The target was an archaeal polymerase nucleotidyl transferase domain-containing protein.

Target sequence: MDNKKKVLRILFENPTYSFHLRELARKGKVHPNSLIKITDELKSEGIVTKNKKKHLIEIKLNLENEKTIFVKKIENLKGVFDSGLLTYLKEKYSPSSITLIGSYSRGEDIEKSDIDIVISSETKKQFDLDRFEKKLKRKIHILIPSKKDITREFFNNLINGVTLYGGIKNEAI

Starting nanobody, numbered sequentially along the chain: QVQLVESGGALVQPGGSLRLSCAASGFLIRRYAIRWYRQAPGKEREWVAGMLQSPRFTSYEDSVKGRFTISRDDARNTVYLQMNSLKPEDTAVYYCNVDLGEDYWGQGTQVTVSS

Folding the sequences together gives this model.
């Protein structure tokens, strides 16, 4: 993983936090000179803001910029794929569909947000997700709804989610 | 072994409130959809409320909407049903339920609403 992607991951994992430059360099295990270049590039792209206060530089995500949210959405989806979670869920559930819903699917998640995944499957059993939660820095909920669980609100979340595998069928309603 | 234990049922006056508890053991309650049912004497068991694995997704039978609230305490492995503005029609034995591949039920707790 290149240094720019490492820095982006840390920022997207901590979307509401303001980092000092040295703090972010330590977390990313990136040389300070490389980090200055990376964060200047991210600022020029509109993804971060940099505030210079005396001898300190604070770096945070520019959440007012639609581009930032879109890039974060893409990285969230890539993170789910790279974690191996999708492959694991396919193996355990033999599902007809897997859909990512909620704030994480839109790049709008914050530190306390959950990753909500809806699975269409006859398998009701839950499996250990600890390693994926550690990789993704979020709690993961695997939702396997029955007909009674499908409110208008839930259905609207489902159809506005991101289908990661298979497709949503009418009978899921 | 999988076990569900309901508690909190009581006799209350119309307009009163109760909070029912469902303590789970043998599984993690946060991992499954949990539901409340009730059964009045001589009637079939009917669904009352449900909560999906993500606790923000709750559902309610029409006659209890706005009066009943399902909630969960993951640290205590317990689901609750807060019941407000109780009516005589709410008189029943209340059960919690989980589907782990087959249905599991608690023993039930009696709620009686009478003046």
């Amino acid at each position: 993983m290149d240094n720019k992607k490492k820095v982006l991951r840390i920022l997207f994992e901590n979307p509401t936090y303001s980092f000092h430059l040295r703090e972010l360099a330590r977390k990313g295990k990136v040389h300070p000179n490389s980090l200055i270049k990376i964060t200047d590039e991210l600022k020029s792209e509109g993804i971060v803001t940099k505030n210079k206060k005396k001898h300190l530089i604070e770096i945070k995500l520019n959440l007012e910029n639609e581009k930032t949210i879109f890039v974060k959405k893409i990285e969230n989806l890539k993170g789910v794929f790279d974690s191996g979670l999708l492959t694991y869920l396919k193996e355990k559930y033999s599902p007809s569909s897997i859909t990512l819903i909620g704030s994480y699917s839109r790049g709008e998640d914050i530190e306390k947000s959950d990753i909500d995944i809806v699975i269409s499957s006859e398998t009701k059993k839950q499996f250990d997700l600890d390693r994926f939660e550690k990789k993704l820095k979020r709690k993961i909920h695997i939702l396997i709804p029955s007909k009674k669980d499908i409110t208008r609100e839930f259905f609207n979340n489902l159809i506005n989610g991101v289908t990661l595998y298979g497709g949503i069928k009418n009978e899921a309603i | 072994q999988v076990q569900l234990v309901e508690s909190g049922g009581a006799l209350v006056q119309p307009g009163g409130s109760l909070r029912l508890s469902c303590a789970a053991s043998g599984f993690l309650i946060r991992r499954y959809a949990i539901r409340w049912y009730r059964q009045a004497p001589g009637k079939e068991r009917e669904w009352v409320a449900g909560m999906l694995q993500s606790p923000r997704f709750t559902s309610y039978e029409d006659s209890v909407k706005g009066r009943f609230t399902i909630s969960r305490d993951d640290a205590r492995n317990t689901v609750y049903l807060q019941m407000n503005s109780l009516k005589p029609e709410d008189t029943a034995v209340y059960y919690c339920n989980v589907d782990l591949g087959e249905d599991y039920w608690g023993q039930g707790t009696q709620v009686t609403v009478s003046s």

Every structure and binding outcome here was computed, not measured.

The first mutant put threonine in place of the binder's Arg31, leucine in place of Gln53 and phenylalanine in place of Ser54. Arg31 had touched target Gln126, while Gln53 and Ser54 had hydrogen-bonded to the target's Ile142 backbone and Asp116, respectively. Predicted binding was weaker. Thr31 preserved its contacts and Leu53 lay against target His141 and Leu143, but Phe54 found no steady partner. Losing both hydrogen bonds probably hurt.

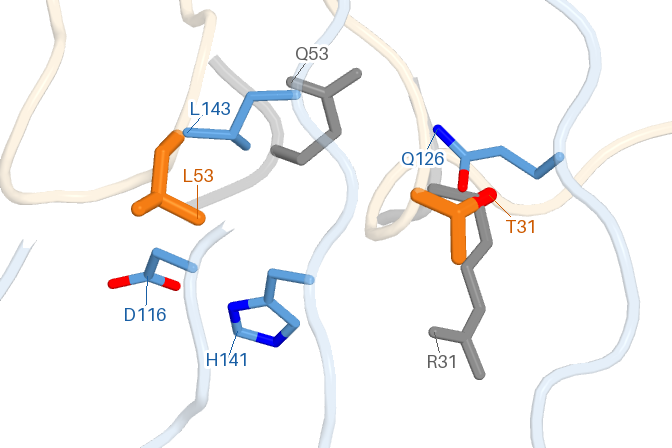
Leucine at 53 and threonine at 31 (orange, old side chains gray) with target Asp116, Gln126, His141 and Leu143 (blue). These views use one predicted model apiece and draw its polar contacts as dashes; the description keeps to bonds found in a majority of the models.

Next came glutamate in place of Leu52, glycine in place of Ser59 and serine in place of Asp99. Leu52, in CDR2, had nestled among target Leu143, Pro145, Asp149 and Phe154; the others only grazed the surface. The calculation strongly disfavored this mutant and could not place it reliably. A carboxylate plausibly fitted badly in a greasy patch beside an aspartate.

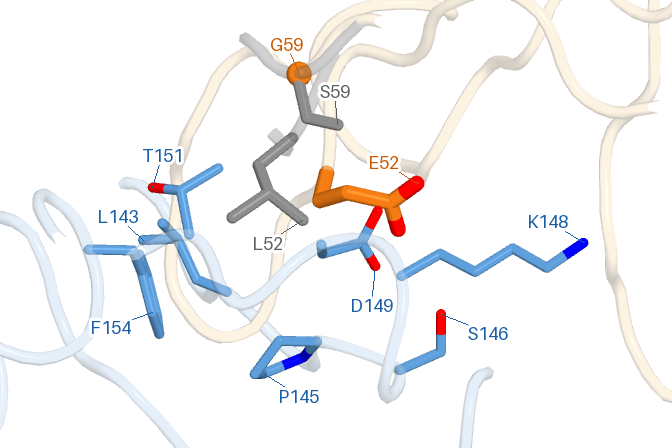
Glutamate at 52 and glycine at 59, overlaid on the earlier pose near target Leu143, Asp149 and Phe154.

Valine in place of Arg31, leucine in place of Tyr32 and isoleucine in place of Leu52 altered that same patch and two CDR1 contacts with target Gln126. Predicted binding was far weaker, with no dependable arrangement. Isoleucine's different branching or the loss of Tyr32's hydrogen bond may have contributed.

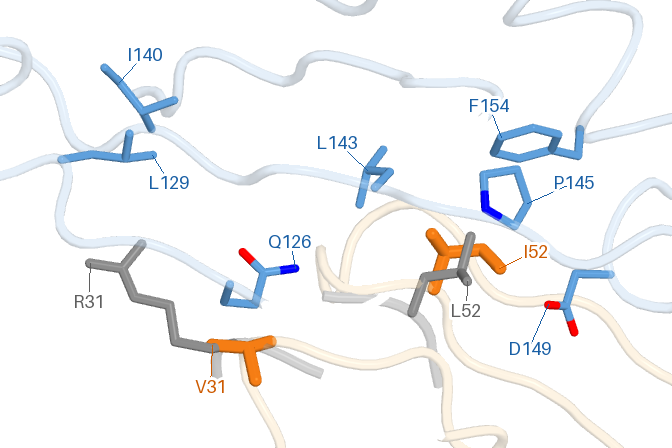
Isoleucine at 52 and valine at 31 with target Gln126, Leu143 and Phe154.

Valine in place of Leu52 changed that hydrophobic contact alone. It was predicted to weaken binding. Valine still reached target Leu143 and Phe154 but missed Pro145 and Asp149, and contacts elsewhere shifted, suggesting that leucine's shape mattered as well as its greasiness.

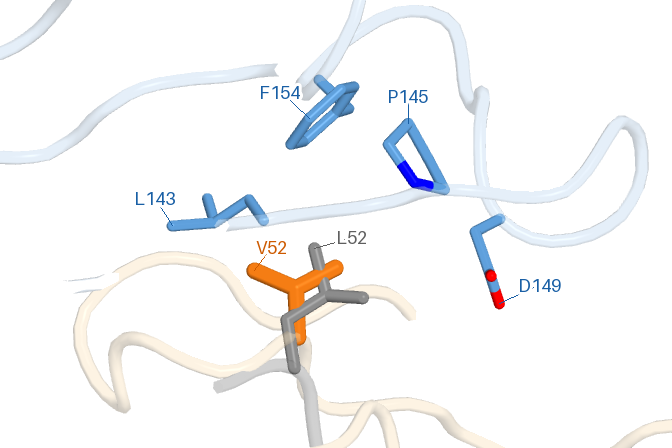
Valine at 52 with target Leu143, Pro145, Asp149 and Phe154.

Threonine went in place of Ser54, which had bonded to target Asp116 and leaned on His141 and Leu143. Predicted binding was essentially unchanged, so the starting design remained the incumbent. Threonine hydrogen-bonded to both Asp116 and His141, perhaps offsetting the packing it lost.

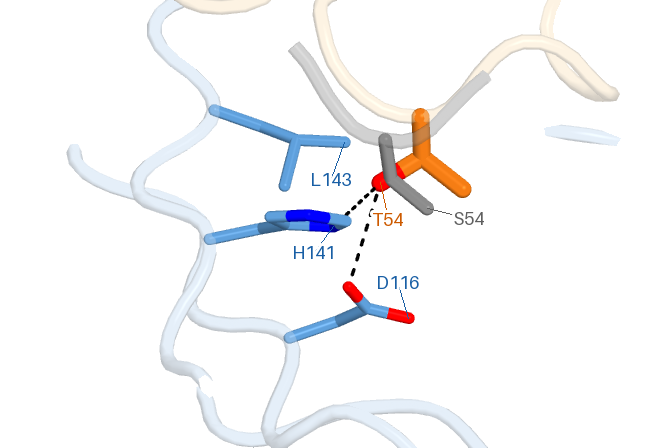
Threonine at 54 with target Asp116, His141 and Leu143.

Methionine followed in place of Arg35, a CDR1 residue that had hydrogen-bonded to target Ser146 and formed a salt bridge with Asp149. This mutant was predicted to bind far worse and had no convincing placement, probably because methionine could replace neither polar interaction.

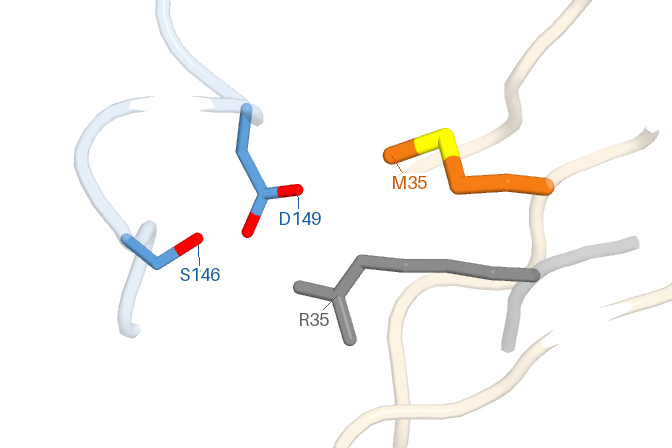
Methionine at 35 with target Ser146 and Asp149.

Another mutant carried tyrosine in place of Arg31, asparagine in place of Arg35 and threonine in place of Arg56. These arginines had engaged target Gln126, Asp149 and Asp116, respectively. Predicted binding was much weaker and the geometry uncertain. Removing the salt bridges to both aspartates was a likely cause.

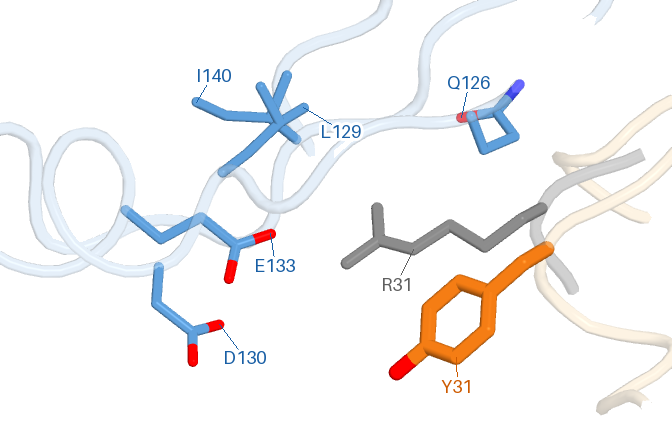
Tyrosine at 31 with target Gln126, Leu129 and Asp130.

In CDR3, aspartate went in place of Leu100, which had made no consistent target contact. The swap was predicted to strengthen binding, and this mutant became the incumbent. Asp100 only brushed target Lys124 and Lys125, but binder Asp99 gained a salt bridge to Lys124, and Arg56 a hydrogen bond to target Asn157. Extra negative charge may have suited the neighboring lysines.

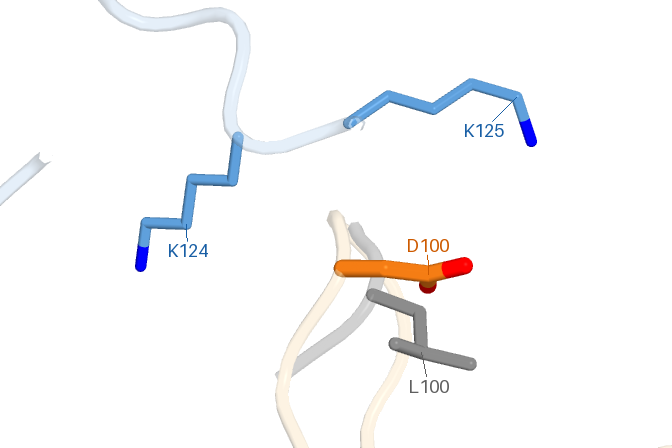
Aspartate at 100 with target Lys124 and Lys125.

Onto that design went tyrosines in place of Gln53 and Ser54, and asparagine in place of Thr58. The first pair had faced the target strand around Ile142, and Thr58 had skimmed target Thr151. Predicted binding was far weaker. Tyr53 met target Leu143, and Tyr54 hydrogen-bonded to Asp114, Asp116 and His141. However, binder Ser59 and Asp99 lost their links to target Lys148 and Lys124, so the bulky rings may have shifted the wider interface.

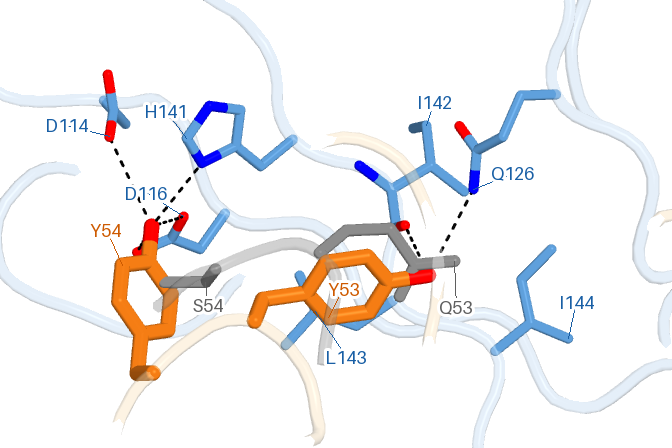
Tyrosines at 53 and 54 with target Asp114, Asp116, His141 and Leu143.

The next mutant combined glutamine in place of Tyr32, tyrosine in place of Arg35 and glutamate in place of Asp99. On the target, Tyr32 had touched Gln126, Arg35 had held Ser146 and Asp149, and Asp99 had paired with Lys124. The calculation favored the combination, and all three swaps were kept. Tyr35 rested against target Lys148 and Asp149 and hydrogen-bonded to the latter, while binder Asp100 gained contacts with target Lys125 and Gln126. Gln32 and Glu99 made only glancing contact. The ring's packing may have helped, though no swap was tested alone.

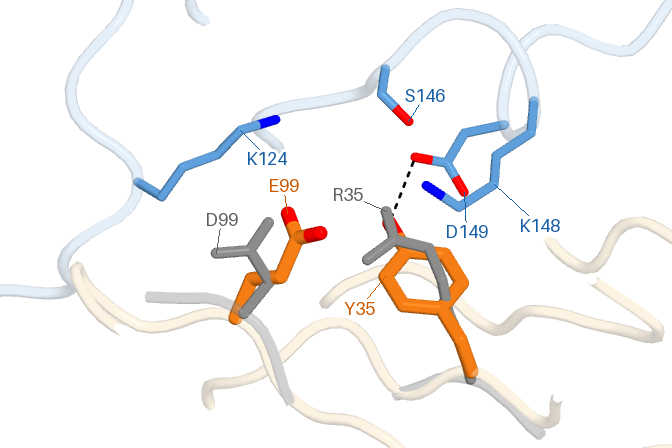
Tyrosine at 35 and glutamate at 99 with target Lys124, Lys148 and Asp149.

Aspartate was tried in place of binder Gly101, which had grazed target Lys124 and Lys125. Predicted binding stayed about level, and the swap was dropped. Asp101 bonded to the Lys124 backbone and binder Glu99 gained salt bridges, but Asp100 lost its bond to target Gln126, possibly cancelling the benefit.

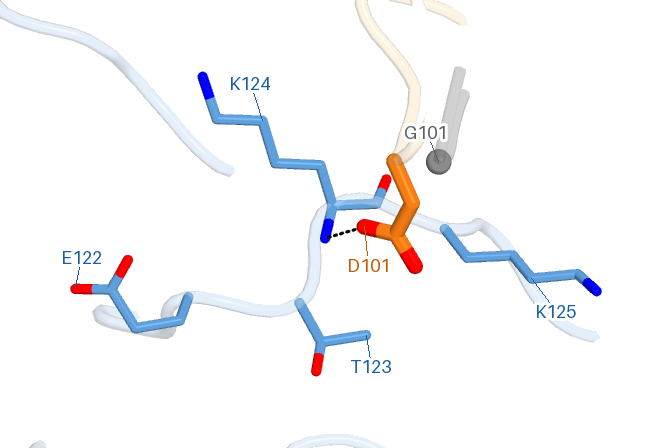
Aspartate at 101 with target Lys124 and Lys125.

CDR2 then received histidine in place of Ser54, glycine in place of Pro55 and lysine in place of Arg56. Ser54 had touched target His141 and Leu143, Pro55 had brushed His141, and Arg56 had paired with target Asp116. This mutant was predicted to bind better and became the incumbent. His54 lay against His141, Lys56 retained the salt bridge, and Gly55 had no steady partner. Binder Glu99 gained a salt bridge to target Lys148, but other contacts vanished, leaving the improvement without a clear explanation.

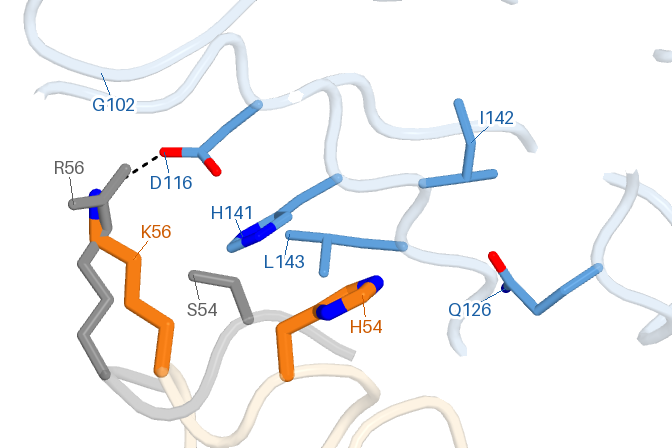
Histidine at 54 and lysine at 56 with target Asp116, His141 and Leu143.

Isoleucine in place of Leu52 returned, alongside glycine in place of Ser59 and arginine in place of Glu99. Leu52 had filled the hydrophobic patch, and the other two had held target Lys148. Predicted binding was far weaker, with no trustworthy complex. A poorer fit at 52 and repulsion between arginine and lysine were both plausible causes.

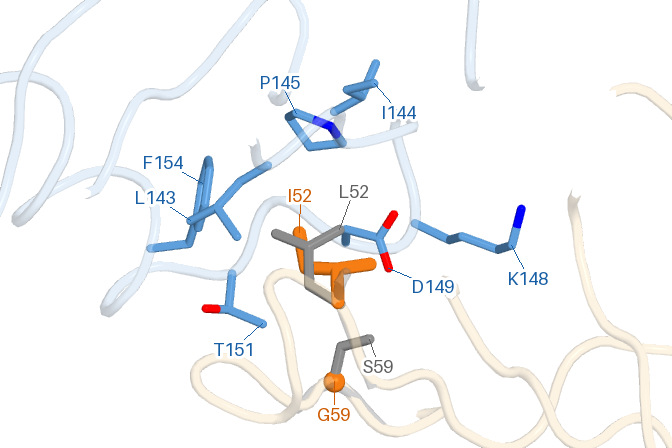
Isoleucine at 52 and glycine at 59, overlaid on the earlier pose near target Leu143, Lys148 and Phe154.

Aspartate in place of binder Gly101 came up again, with the glycine now just skimming target Lys124. The calculation showed no real preference, and the incumbent stayed. Asp101 touched target Thr123 and bonded to the Lys124 backbone, contacts perhaps too peripheral to matter.

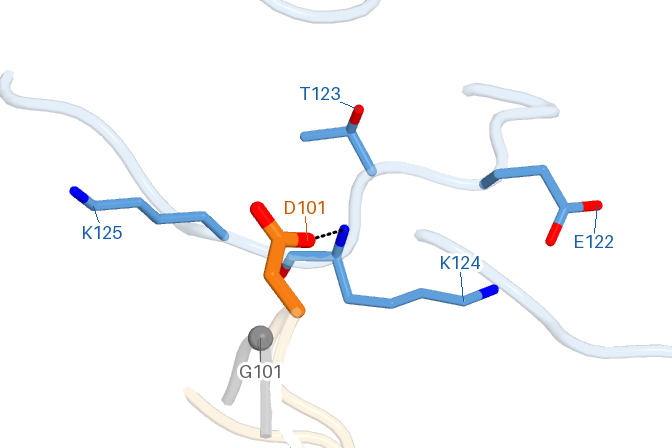
Aspartate at 101 with target Thr123 and Lys124.

Phenylalanines in place of Tyr35 and His54 accompanied glycine in place of Ser59. Tyr35 had bonded to target Asp149, His54 had touched His141, and Ser59 had bonded to the Lys148 backbone. The swaps were predicted to weaken binding greatly. Phe35 still touched Asp149 and Phe54 met target Gln126 and His141, but both hydrogen bonds and Glu99's salt bridge disappeared. Packing apparently could not replace them.

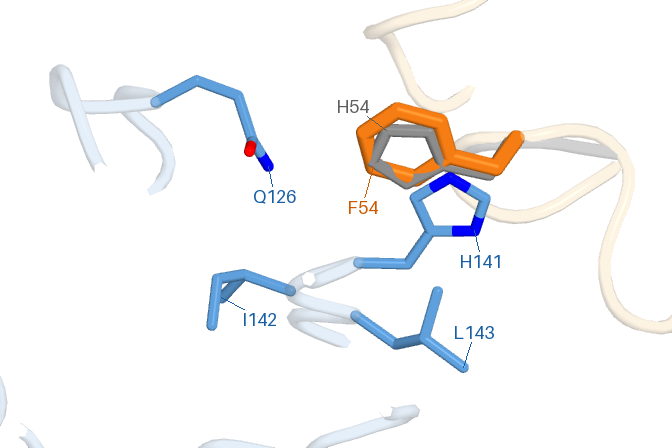
Phenylalanine at 54 with target Gln126 and His141.

Leucine in place of Arg31, phenylalanine in place of Leu52 and glycine in place of Ser59 altered contacts with target Gln126, the hydrophobic patch and Lys148. The mutant was strongly disfavored by the calculation, which settled on no reliable orientation. Phenylalanine may have crowded the patch while glycine loosened the hold nearby.

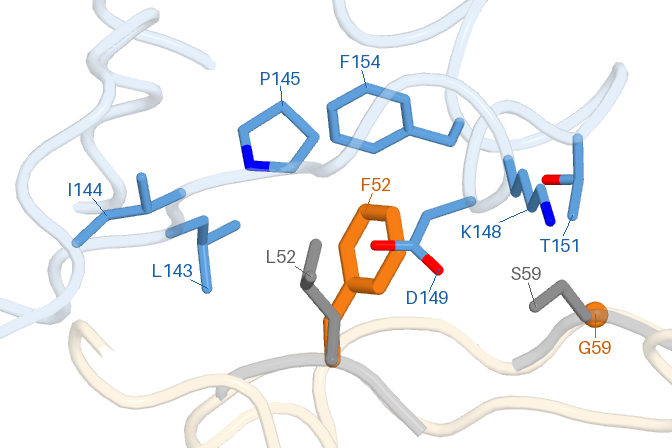
Phenylalanine at 52 and glycine at 59 with target Leu143, Lys148 and Phe154.

Tryptophan in place of Tyr35 was combined with glycine in place of Leu52 and leucine in place of Thr58. Tyr35 and Leu52 had both touched target Asp149 and its surroundings, while Thr58 had grazed Thr151. Predicted binding was much weaker, and no credible complex emerged. Glycine presumably left the patch empty, and tryptophan may not have reproduced tyrosine's hydrogen bond.

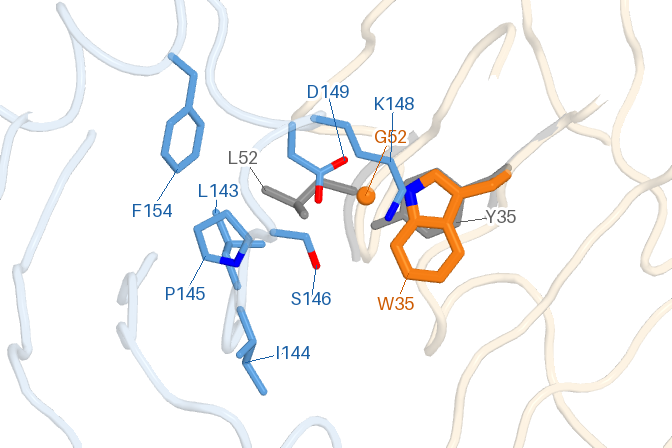
Tryptophan at 35 and glycine at 52, overlaid on the earlier pose near target Leu143, Lys148 and Asp149.

The best design carried Gln32, Tyr35, His54, Gly55, Lys56, Glu99 and Asp100, and was predicted to bind far better than the start.

Final sequence: QVQLVESGGALVQPGGSLRLSCAASGFLIRRQAIYWYRQAPGKEREWVAGMLQHGKFTSYEDSVKGRFTISRDDARNTVYLQMNSLKPEDTAVYYCNVEDGEDYWGQGTQVTVSS

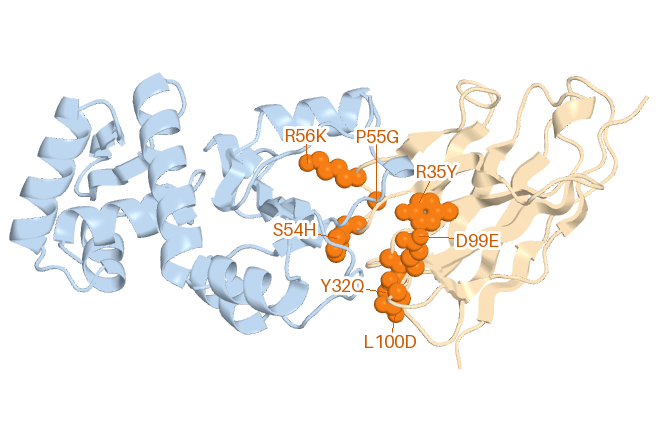
The final complex, with the target pale blue, the binder pale orange and changed side chains as orange spheres.

Overall, the predictions favored a hydrophobic center ringed by polar contacts. Binder Leu52 and Phe57 covered target Leu143 and Phe154, and every mutant that replaced Leu52 was disfavored, although only valine was tested alone. Position 35 appeared to need a hydrogen-bond donor that reached target Asp149, such as tyrosine or arginine. The favored designs also kept a positive charge at 56 for target Asp116, Ser59 against the target's Lys148 backbone, and acidic residues at 99 and 100 near its lysines. The calculations argued against reshaping Leu52 or stripping polarity from position 35. Glycine at 59 and phenylalanine or tyrosine at 54 also looked worth avoiding, though that evidence came only from combined swaps.